User: The target is nitrogen permease regulator 2 from Rhizopus, possibly a single domain of it, and the binder is a nanobody.

Target sequence: MEFHGFPRIHSIFYAVFDIIKGTVVKHQVPEGSITPQTHNSSCISETDPQHGKTLIDFEAISEYIIPKKQLYKRLVTLCTNGYKVMGCPVVLNDHERYRHFRNEFRFNLCFVFEQDAETSSYEAVVRKLSRVLEGLEV

Starting nanobody: QVQLQESGGGLVQAGGSLRLSCAASGSIFSRLTMGWYRQAPGKQRELVAVIQDEDTKYADSVKGRFTISRDNAKNTVYLQMDSLRPEDTAVYYCNAYRLEFLPIEYWGQGTQVTVSS

In silico complex, binder last:
Amino acid sequence: MEFHGFPRIHSIFYAVFDIIKGTVVKHQVPEGSITPQTHNSSCISETDPQHGKTLIDFEAISEYIIPKKQLYKRLVTLCTNGYKVMGCPVVLNDHERYRHFRNEFRFNLCFVFEQDAETSSYEAVVRKLSRVLEGLEV
Amino acid sequence: QVQLQESGGGLVQAGGSLRLSCAASGSIFSRLTMGWYRQAPGKQRELVAVIQDEDTKYADSVKGRFTISRDNAKNTVYLQMDSLRPEDTAVYYCNAYRLEFLPIEYWGQGTQVTVSS
């Protein structure tokens, strides 16, 4: 039985902007759901159909997940590959704390649902979690 | 807790070379992204070079002249500075960071590099 307005979450991922690598997925649950896990120790290469399977093409949407400007602190919802991705991108500004990141740190905690899912009930949760992560800087 | 100590700064004529070293103390060197920043008088601190594993990135102003490298056995990162110019004059800071959810950054005290023409 499924609660109205609380659809299944297929994946949760944490994206950041890294000065060397650009926009990357730092954490993902389940592993491999968004990007292949490069630290897997034993797996046979790309010829294994169970490896490298991802729900979405993260590279195709990365600029919307970690936007350059003007979309921060706004809920972003987009659809790709039959899935809906929801997140609220955050930028933290601290001239003394984030000097390596040009005085700012950009991140987004994102949730992945089926494309047709009604996700309005998650909007407040996503915004609140983004604020909690913002507060963990201390 | 990571502590960073720079060395190798000094006065050099334009066209000359210097090699900066940054020794890291503490238990987590292999997890760190290491780099060099510089700050000239009256200017903001700017990235010079950064290294993570084998990946490197340089400021456009130093590409082809500066080389960053690391020696994990000595817990040390280096900045080889060649073809120095007066505009390279600055305090050079070693930087390290570790990123799980939010970045934790560490900084050295800085070493002065002065390039005379």

Where is the site?

Model: It spans target strands (Tyr14, Asp18, Lys26, His27, Phe105, Phe107), loops (Ile19, Ile20, Phe101 to Asn103) and helical residues (Leu133, Leu136). All structures and binding effects here are a model's predictions, not measurements. Numbering runs sequentially along each chain, without an antibody scheme. Mutated residues are always the binder's, and each trial is compared with the incumbent, the best design so far.

User: Glu100 in CDR3 hydrogen-bonds through its backbone to target His27. Does E100D improve affinity?

Model: No, predicted affinity is about steady, so the incumbent stays. Asp100 makes the same backbone bond, which presumably doesn't depend on the acid's length.

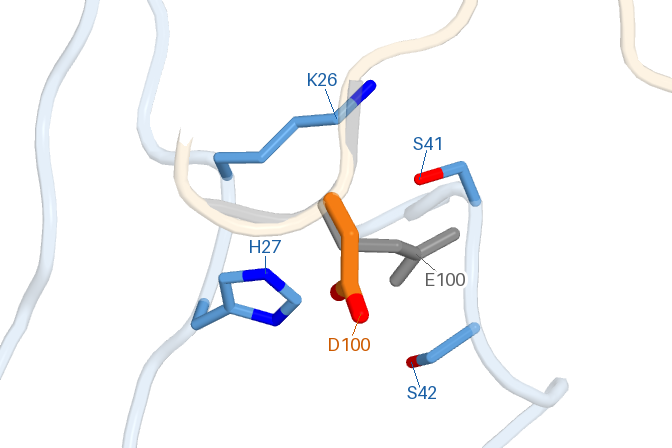
E100D near target Lys26 and His27, with the old side chain gray, the new one orange and target residues blue. Only one of the repeated predictions is pictured each time, with dashes for its possible hydrogen bonds; only those that persist from model to model count as bonds in the text.

User: In CDR3, Tyr97 hydrogen-bonds to target Asp18, while Phe101 lies against target Tyr14 and His27, with a backbone bond to Tyr14. Is Y97F with F101R worth synthesizing for tighter binding?

Model: No, it is predicted to bind worse and is dropped. The complex can't be placed reliably. Losing the hydroxyl or swapping a ring for a charge could each be responsible.

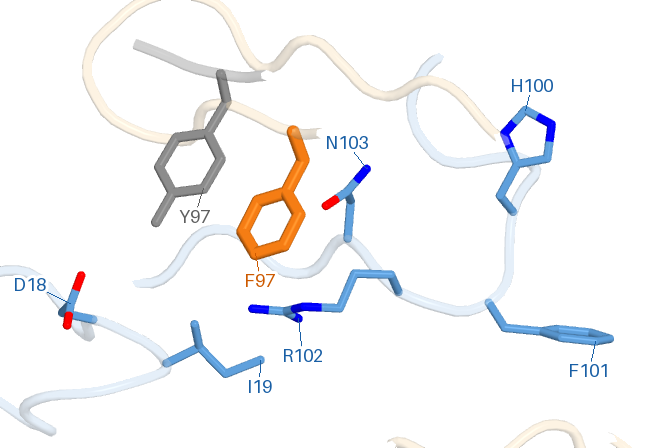
Y97F near target Asp18 and Ile19.

User: Leu99 in CDR3 touches target Val16, Lys26 and Phe105, with a backbone bond to Lys26. What is L99K likely to do alongside Y97N, which replaces the tyrosine bonded to target Asp18?

Model: Likely diminish binding greatly, so neither is kept. No dependable pose emerges. Lys99 might repel target Lys26, but the mutations can't be separated.

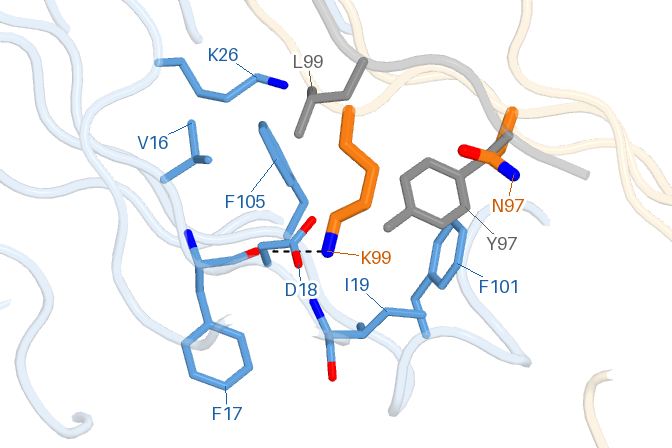
L99K and Y97N near target Asp18, Lys26 and Phe105.

User: Gln52 in CDR2 only grazes target Ile20 and Lys21. Does Q52R raise affinity?

Model: Yes, predicted affinity improves, making this the incumbent. Arg52 forms a salt bridge with target Asp18 and rests against Ile20, while binder Asp55 gains a salt bridge to target Lys21. Arginine probably suits this spot because its long stem covers a nonpolar residue while its tip reaches an acid.

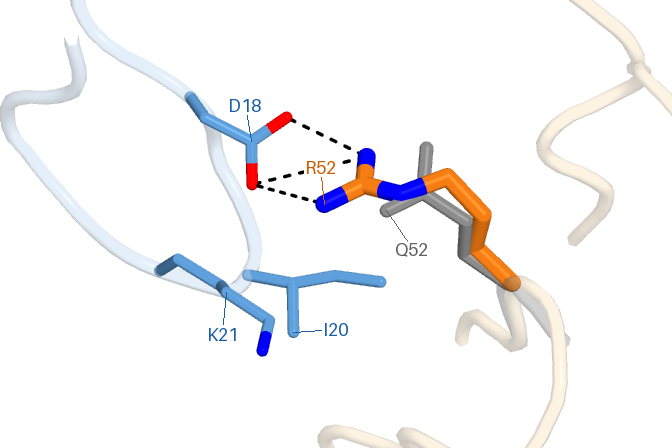
Q52R with target Asp18, Ile20 and Lys21.

User: Leu102 in CDR3 sits against target Phe105, Phe107 and Leu136. Is L102I worth making?

Model: Probably not; modelled binding looks unchanged, and the incumbent stands. Ile102 touches target Leu136 and Glu137, and binder Lys57 picks up target Ile20. The two similarly sized hydrophobic residues seem interchangeable here.

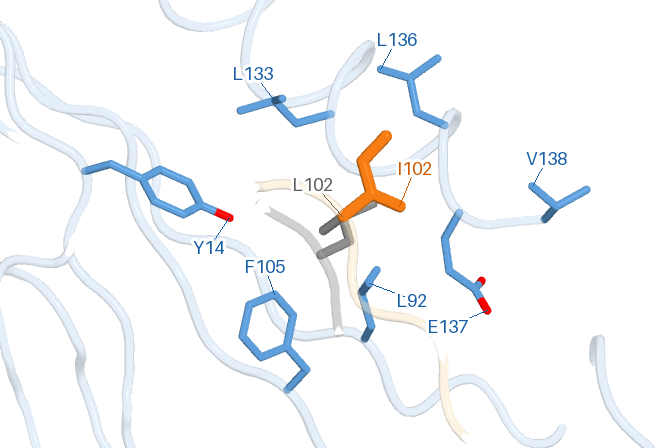
L102I near target Phe105, Leu136 and Glu137.

User: What is L102I likely to do with E100R, changing both that hydrophobic contact and the residue whose backbone binds target His27?

Model: Likely weaken binding, so the pair is discarded. Arg100 keeps the backbone bond, and Ile102 meets target Leu92, Phe105, Phe107 and Leu133. Since L102I alone is neutral, suspicion falls on arginine, perhaps for bringing positive charge near target Lys26.

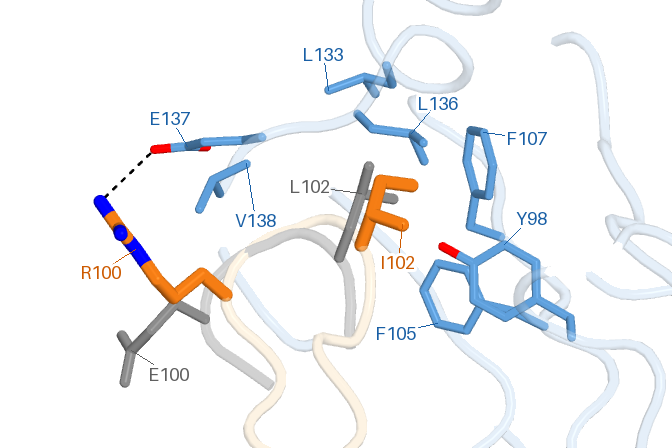
L102I and E100R, with target Phe105, Phe107 and Leu133.

User: Thr33 in CDR1 just brushes target Ile20. Does T33S improve affinity?

Model: No, predicted affinity drops, and threonine stays. Ser33 has no lasting target contact. The lost methyl may support Ile20 or neighbouring binder residues, though so faint a contact explains little.

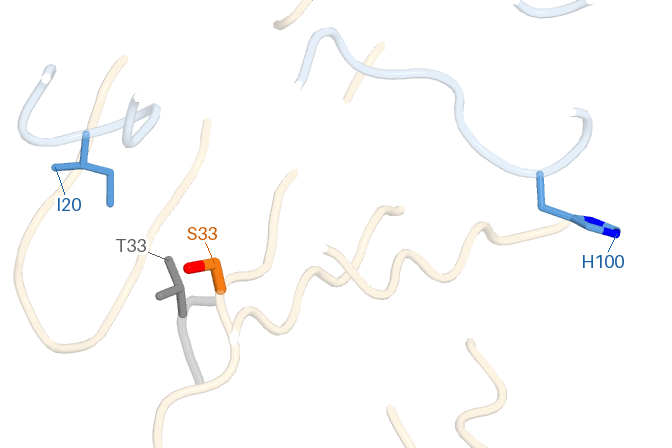
T33S near target Ile20 and His100.

User: Lys57 in CDR2 hydrogen-bonds to the backbone of target Ile19. Is K57S worth synthesizing?

Model: No, the model expects weaker binding, so lysine remains. Ser57 touches target Ile20 but loses the hydrogen bond, probably because it is too short to reach.

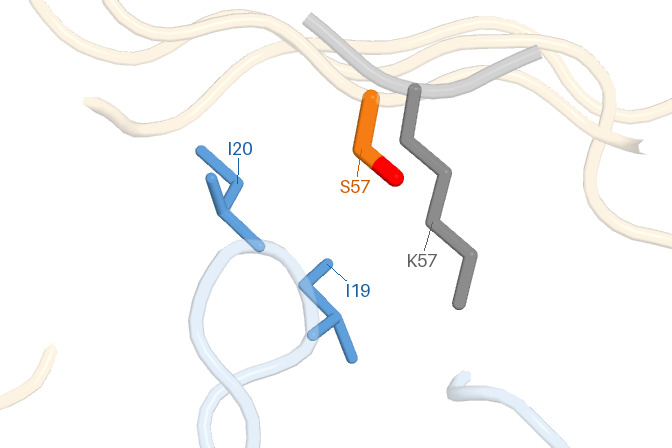
K57S beside target Ile19 and Ile20.

User: Thr33 skims target Ile20, and Leu99 contacts target Phe105 and Lys26, bonding to the latter through its backbone. What are T33E and L99P likely to do?

Model: Likely weaken binding severely, and both are set aside. The pose becomes uncertain. Proline lacks a backbone NH and restricts the loop, which could disrupt its fit, but Glu33 may also contribute.

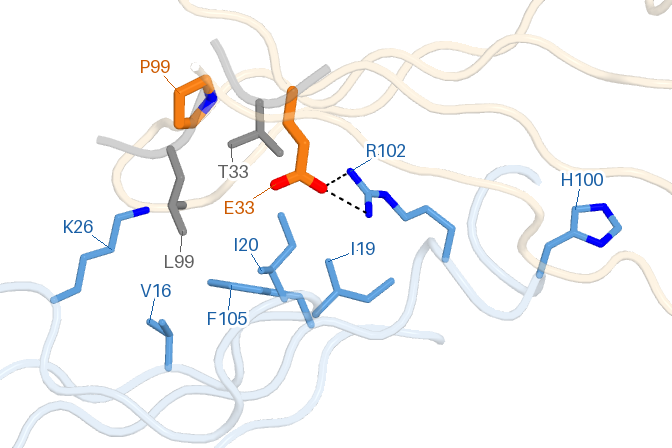
T33E and L99P near target Ile20, Lys26 and Phe105.

User: Glu105 in CDR3 lightly touches target His100 and Phe101. Does E105Y improve affinity?

Model: No, computed affinity holds about steady, and glutamate stays. Tyr105 leans on target Asn103, apparently without a net gain.

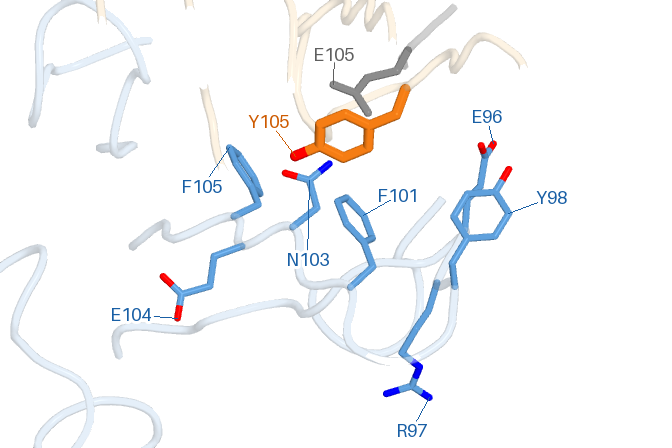
E105Y near target Phe101 and Asn103.

User: Binder Phe101 now touches target Tyr14 and Leu133, with its backbone bonded to Tyr14, and Leu102 touches target Phe105, Phe107 and Leu136. Is F101W with L102I worth making?

Model: Yes, predicted binding improves, and this becomes the incumbent. Trp101 keeps those contacts and adds target His27. Ile102 meets target Leu92, Phe105, Phe107, Leu133 and Glu137, and binder Lys57 gains target Ile20. As L102I alone is neutral, the larger ring probably drives the gain by covering more surface, though the two may cooperate.

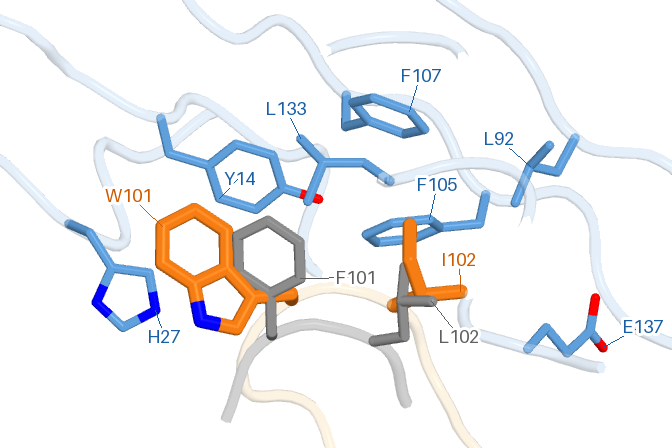
F101W and L102I with target Tyr14, His27, Phe107 and Leu133.

User: Arg52 pairs with target Asp18 and covers Ile20, while Ile102 fills the patch around target Phe105 and Phe107. What are R52H and I102P likely to do?

Model: Likely reduce binding sharply, so the incumbent holds. His52 only skims target Ile20, and Pro102 loses steady contact. Binder Glu100 and Trp101 also lose their backbone bonds to the target. Despite some new contacts nearby, both the salt bridge and the CDR3 fit are disrupted, and either could be costly.

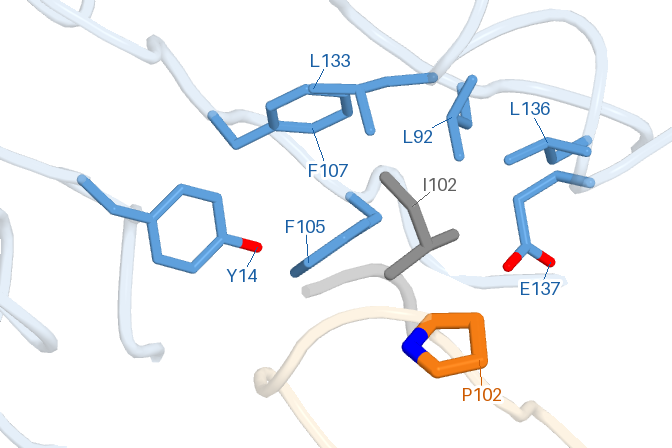
I102P near target Phe105, Phe107 and Leu133.

User: Does reverting with R52Q and W101F improve affinity? That changes the partner of target Asp18 and the ring against target Tyr14, His27 and Leu133.

Model: No, predicted affinity falls steeply, and neither reversion is kept. Phe101 retains the ring's partners, but Gln52 makes only glancing contacts. In the binder's framework, Tyr37 loses target Asn103 and Leu47 loses target Ile19. The missing salt bridge plausibly matters, though the smaller ring may share the cost.

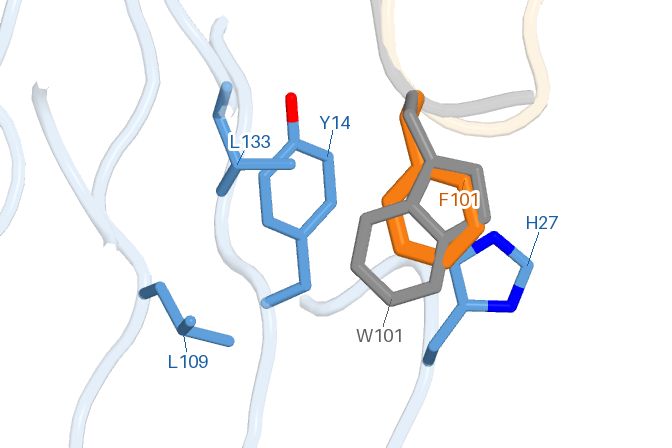
W101F with target Tyr14, His27 and Leu133.

User: In CDR1, Ile28 and Thr33 currently have no steady target contact, while Leu99 rests against target Lys26 and Phe105. Is I28P with T33Q and L99D worth synthesizing?

Model: Yes, it is predicted to bind better, and all three enter the incumbent. Asp99 forms a salt bridge with target Lys26, Gln33 grazes target Ile19 and Ile20, and Pro28 stays clear. Binder Glu100 moves its backbone bond from target His27 to Lys26, and binder Pro103 gains one to target Arg102. Charge pairing is an attractive explanation, but no mutation is isolated.

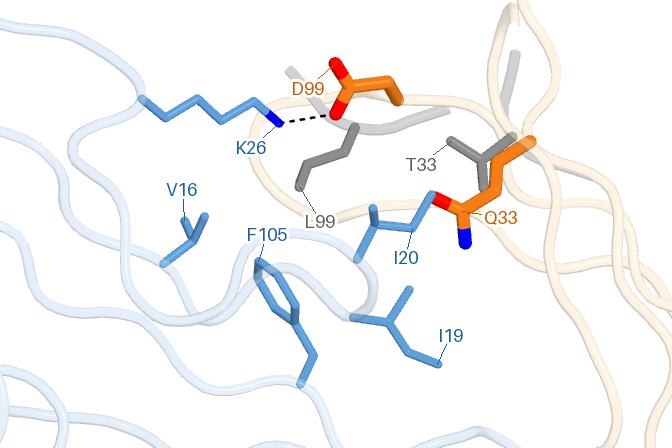
L99D and T33Q with target Ile19, Ile20 and Lys26.

User: Asp99 pairs with target Lys26, Trp101 lies on target Tyr14, His27 and Leu133, and Ile102 occupies the patch around target Phe107. What are D99L, W101F and I102L likely to do?

Model: Likely diminish binding, so the incumbent stays. Leu99 trades the salt bridge for nonpolar contacts, Phe101 misses target His27, and Leu102 touches just target Phe107 and Leu136. The backbone bonds also revert. This suggests the CDR3 changes help as a group.

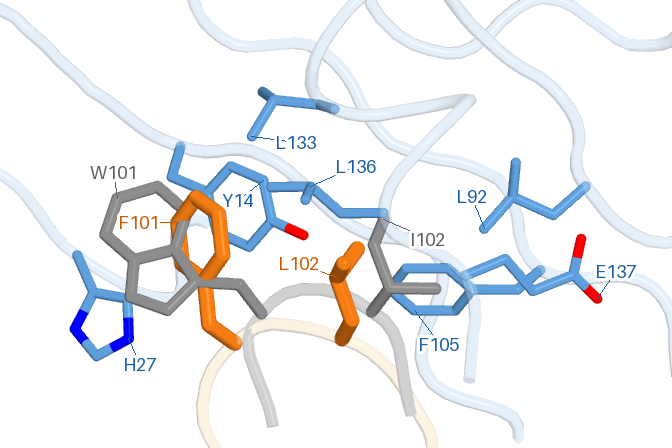
I102L and W101F near target Tyr14, His27 and Leu136.

User: Asp55 in CDR2 now rests on target Ile20, and Tyr97 merely grazes target Phe105. Does D55E with Y97Q improve affinity?

Model: Yes, predicted affinity improves, giving a new incumbent. Glu55 still rests on target Ile20, and Gln97 has no persistent contact. These contacts don't explain the gain, although tyrosine is evidently dispensable in this background.

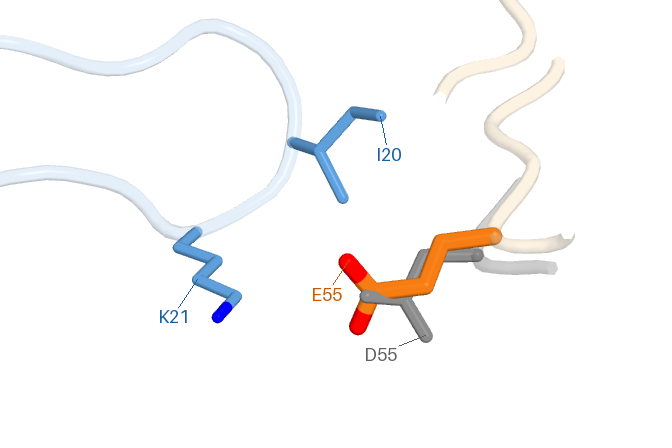
D55E near target Ile20 and Lys21.

User: Arg52 still bridges to target Asp18 and lies against Ile20. Is R52W worth making?

Model: No, it is expected to bind far worse and is rejected. Trp52 touches target Ile20 and Lys21, but the salt bridge disappears and the pose shifts, pulling binder Tyr37 off target Asn103 and binder Leu47 off target Ile19. Bulk apparently can't replace the charge pair.

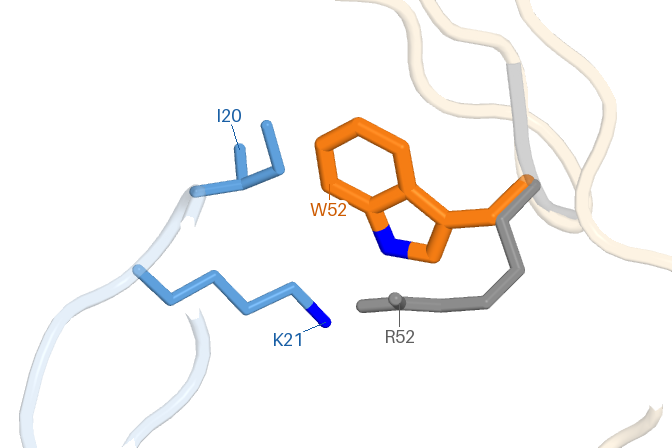
R52W near target Ile20 and Lys21, with the old binder laid onto the new pose.

User: Which design is best overall?

Model: The one carrying I28P, T33Q, Q52R, D55E, Y97Q, L99D, F101W and L102I. It is predicted to bind far better than the start, with a confidently modelled interface.

Final nanobody: QVQLQESGGGLVQAGGSLRLSCAASGSPFSRLQMGWYRQAPGKQRELVAVIRDEETKYADSVKGRFTISRDNAKNTVYLQMDSLRPEDTAVYYCNAQRDEWIPIEYWGQGTQVTVSS

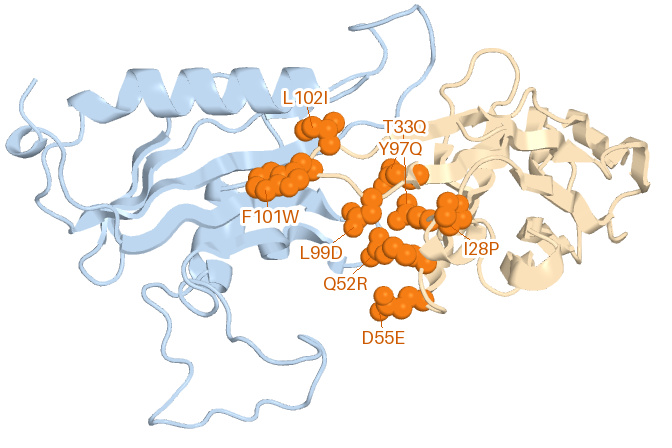
The final complex, with the target pale blue, the binder pale orange and side chains differing from the start as orange spheres.

User: What does this target want from a binder?

Model: The predictions favor long, positive side chains in CDR2: Arg52 to pair with target Asp18, the best-supported single gain, and Lys57 to reach the backbone of target Ile19. Binder Val50 and Glu55 help cover target Ile20.

In CDR3, they favor a large aromatic at 101 against target Tyr14, His27 and Leu133, isoleucine or leucine at 102 for the patch around target Phe105 and Phe107, and acids at 99 and 100 near target Lys26, though Asp99 is never tested alone. Binder Tyr37, Arg45, Glu105 and Trp107 complete the interface along the target's Phe101 to Asn103 loop.

They argue against giving up Arg52 or placing serine at 33 or 57. On weaker evidence from combined mutations, they also discourage positive charge at 99 to 101 and proline at 99 or 102.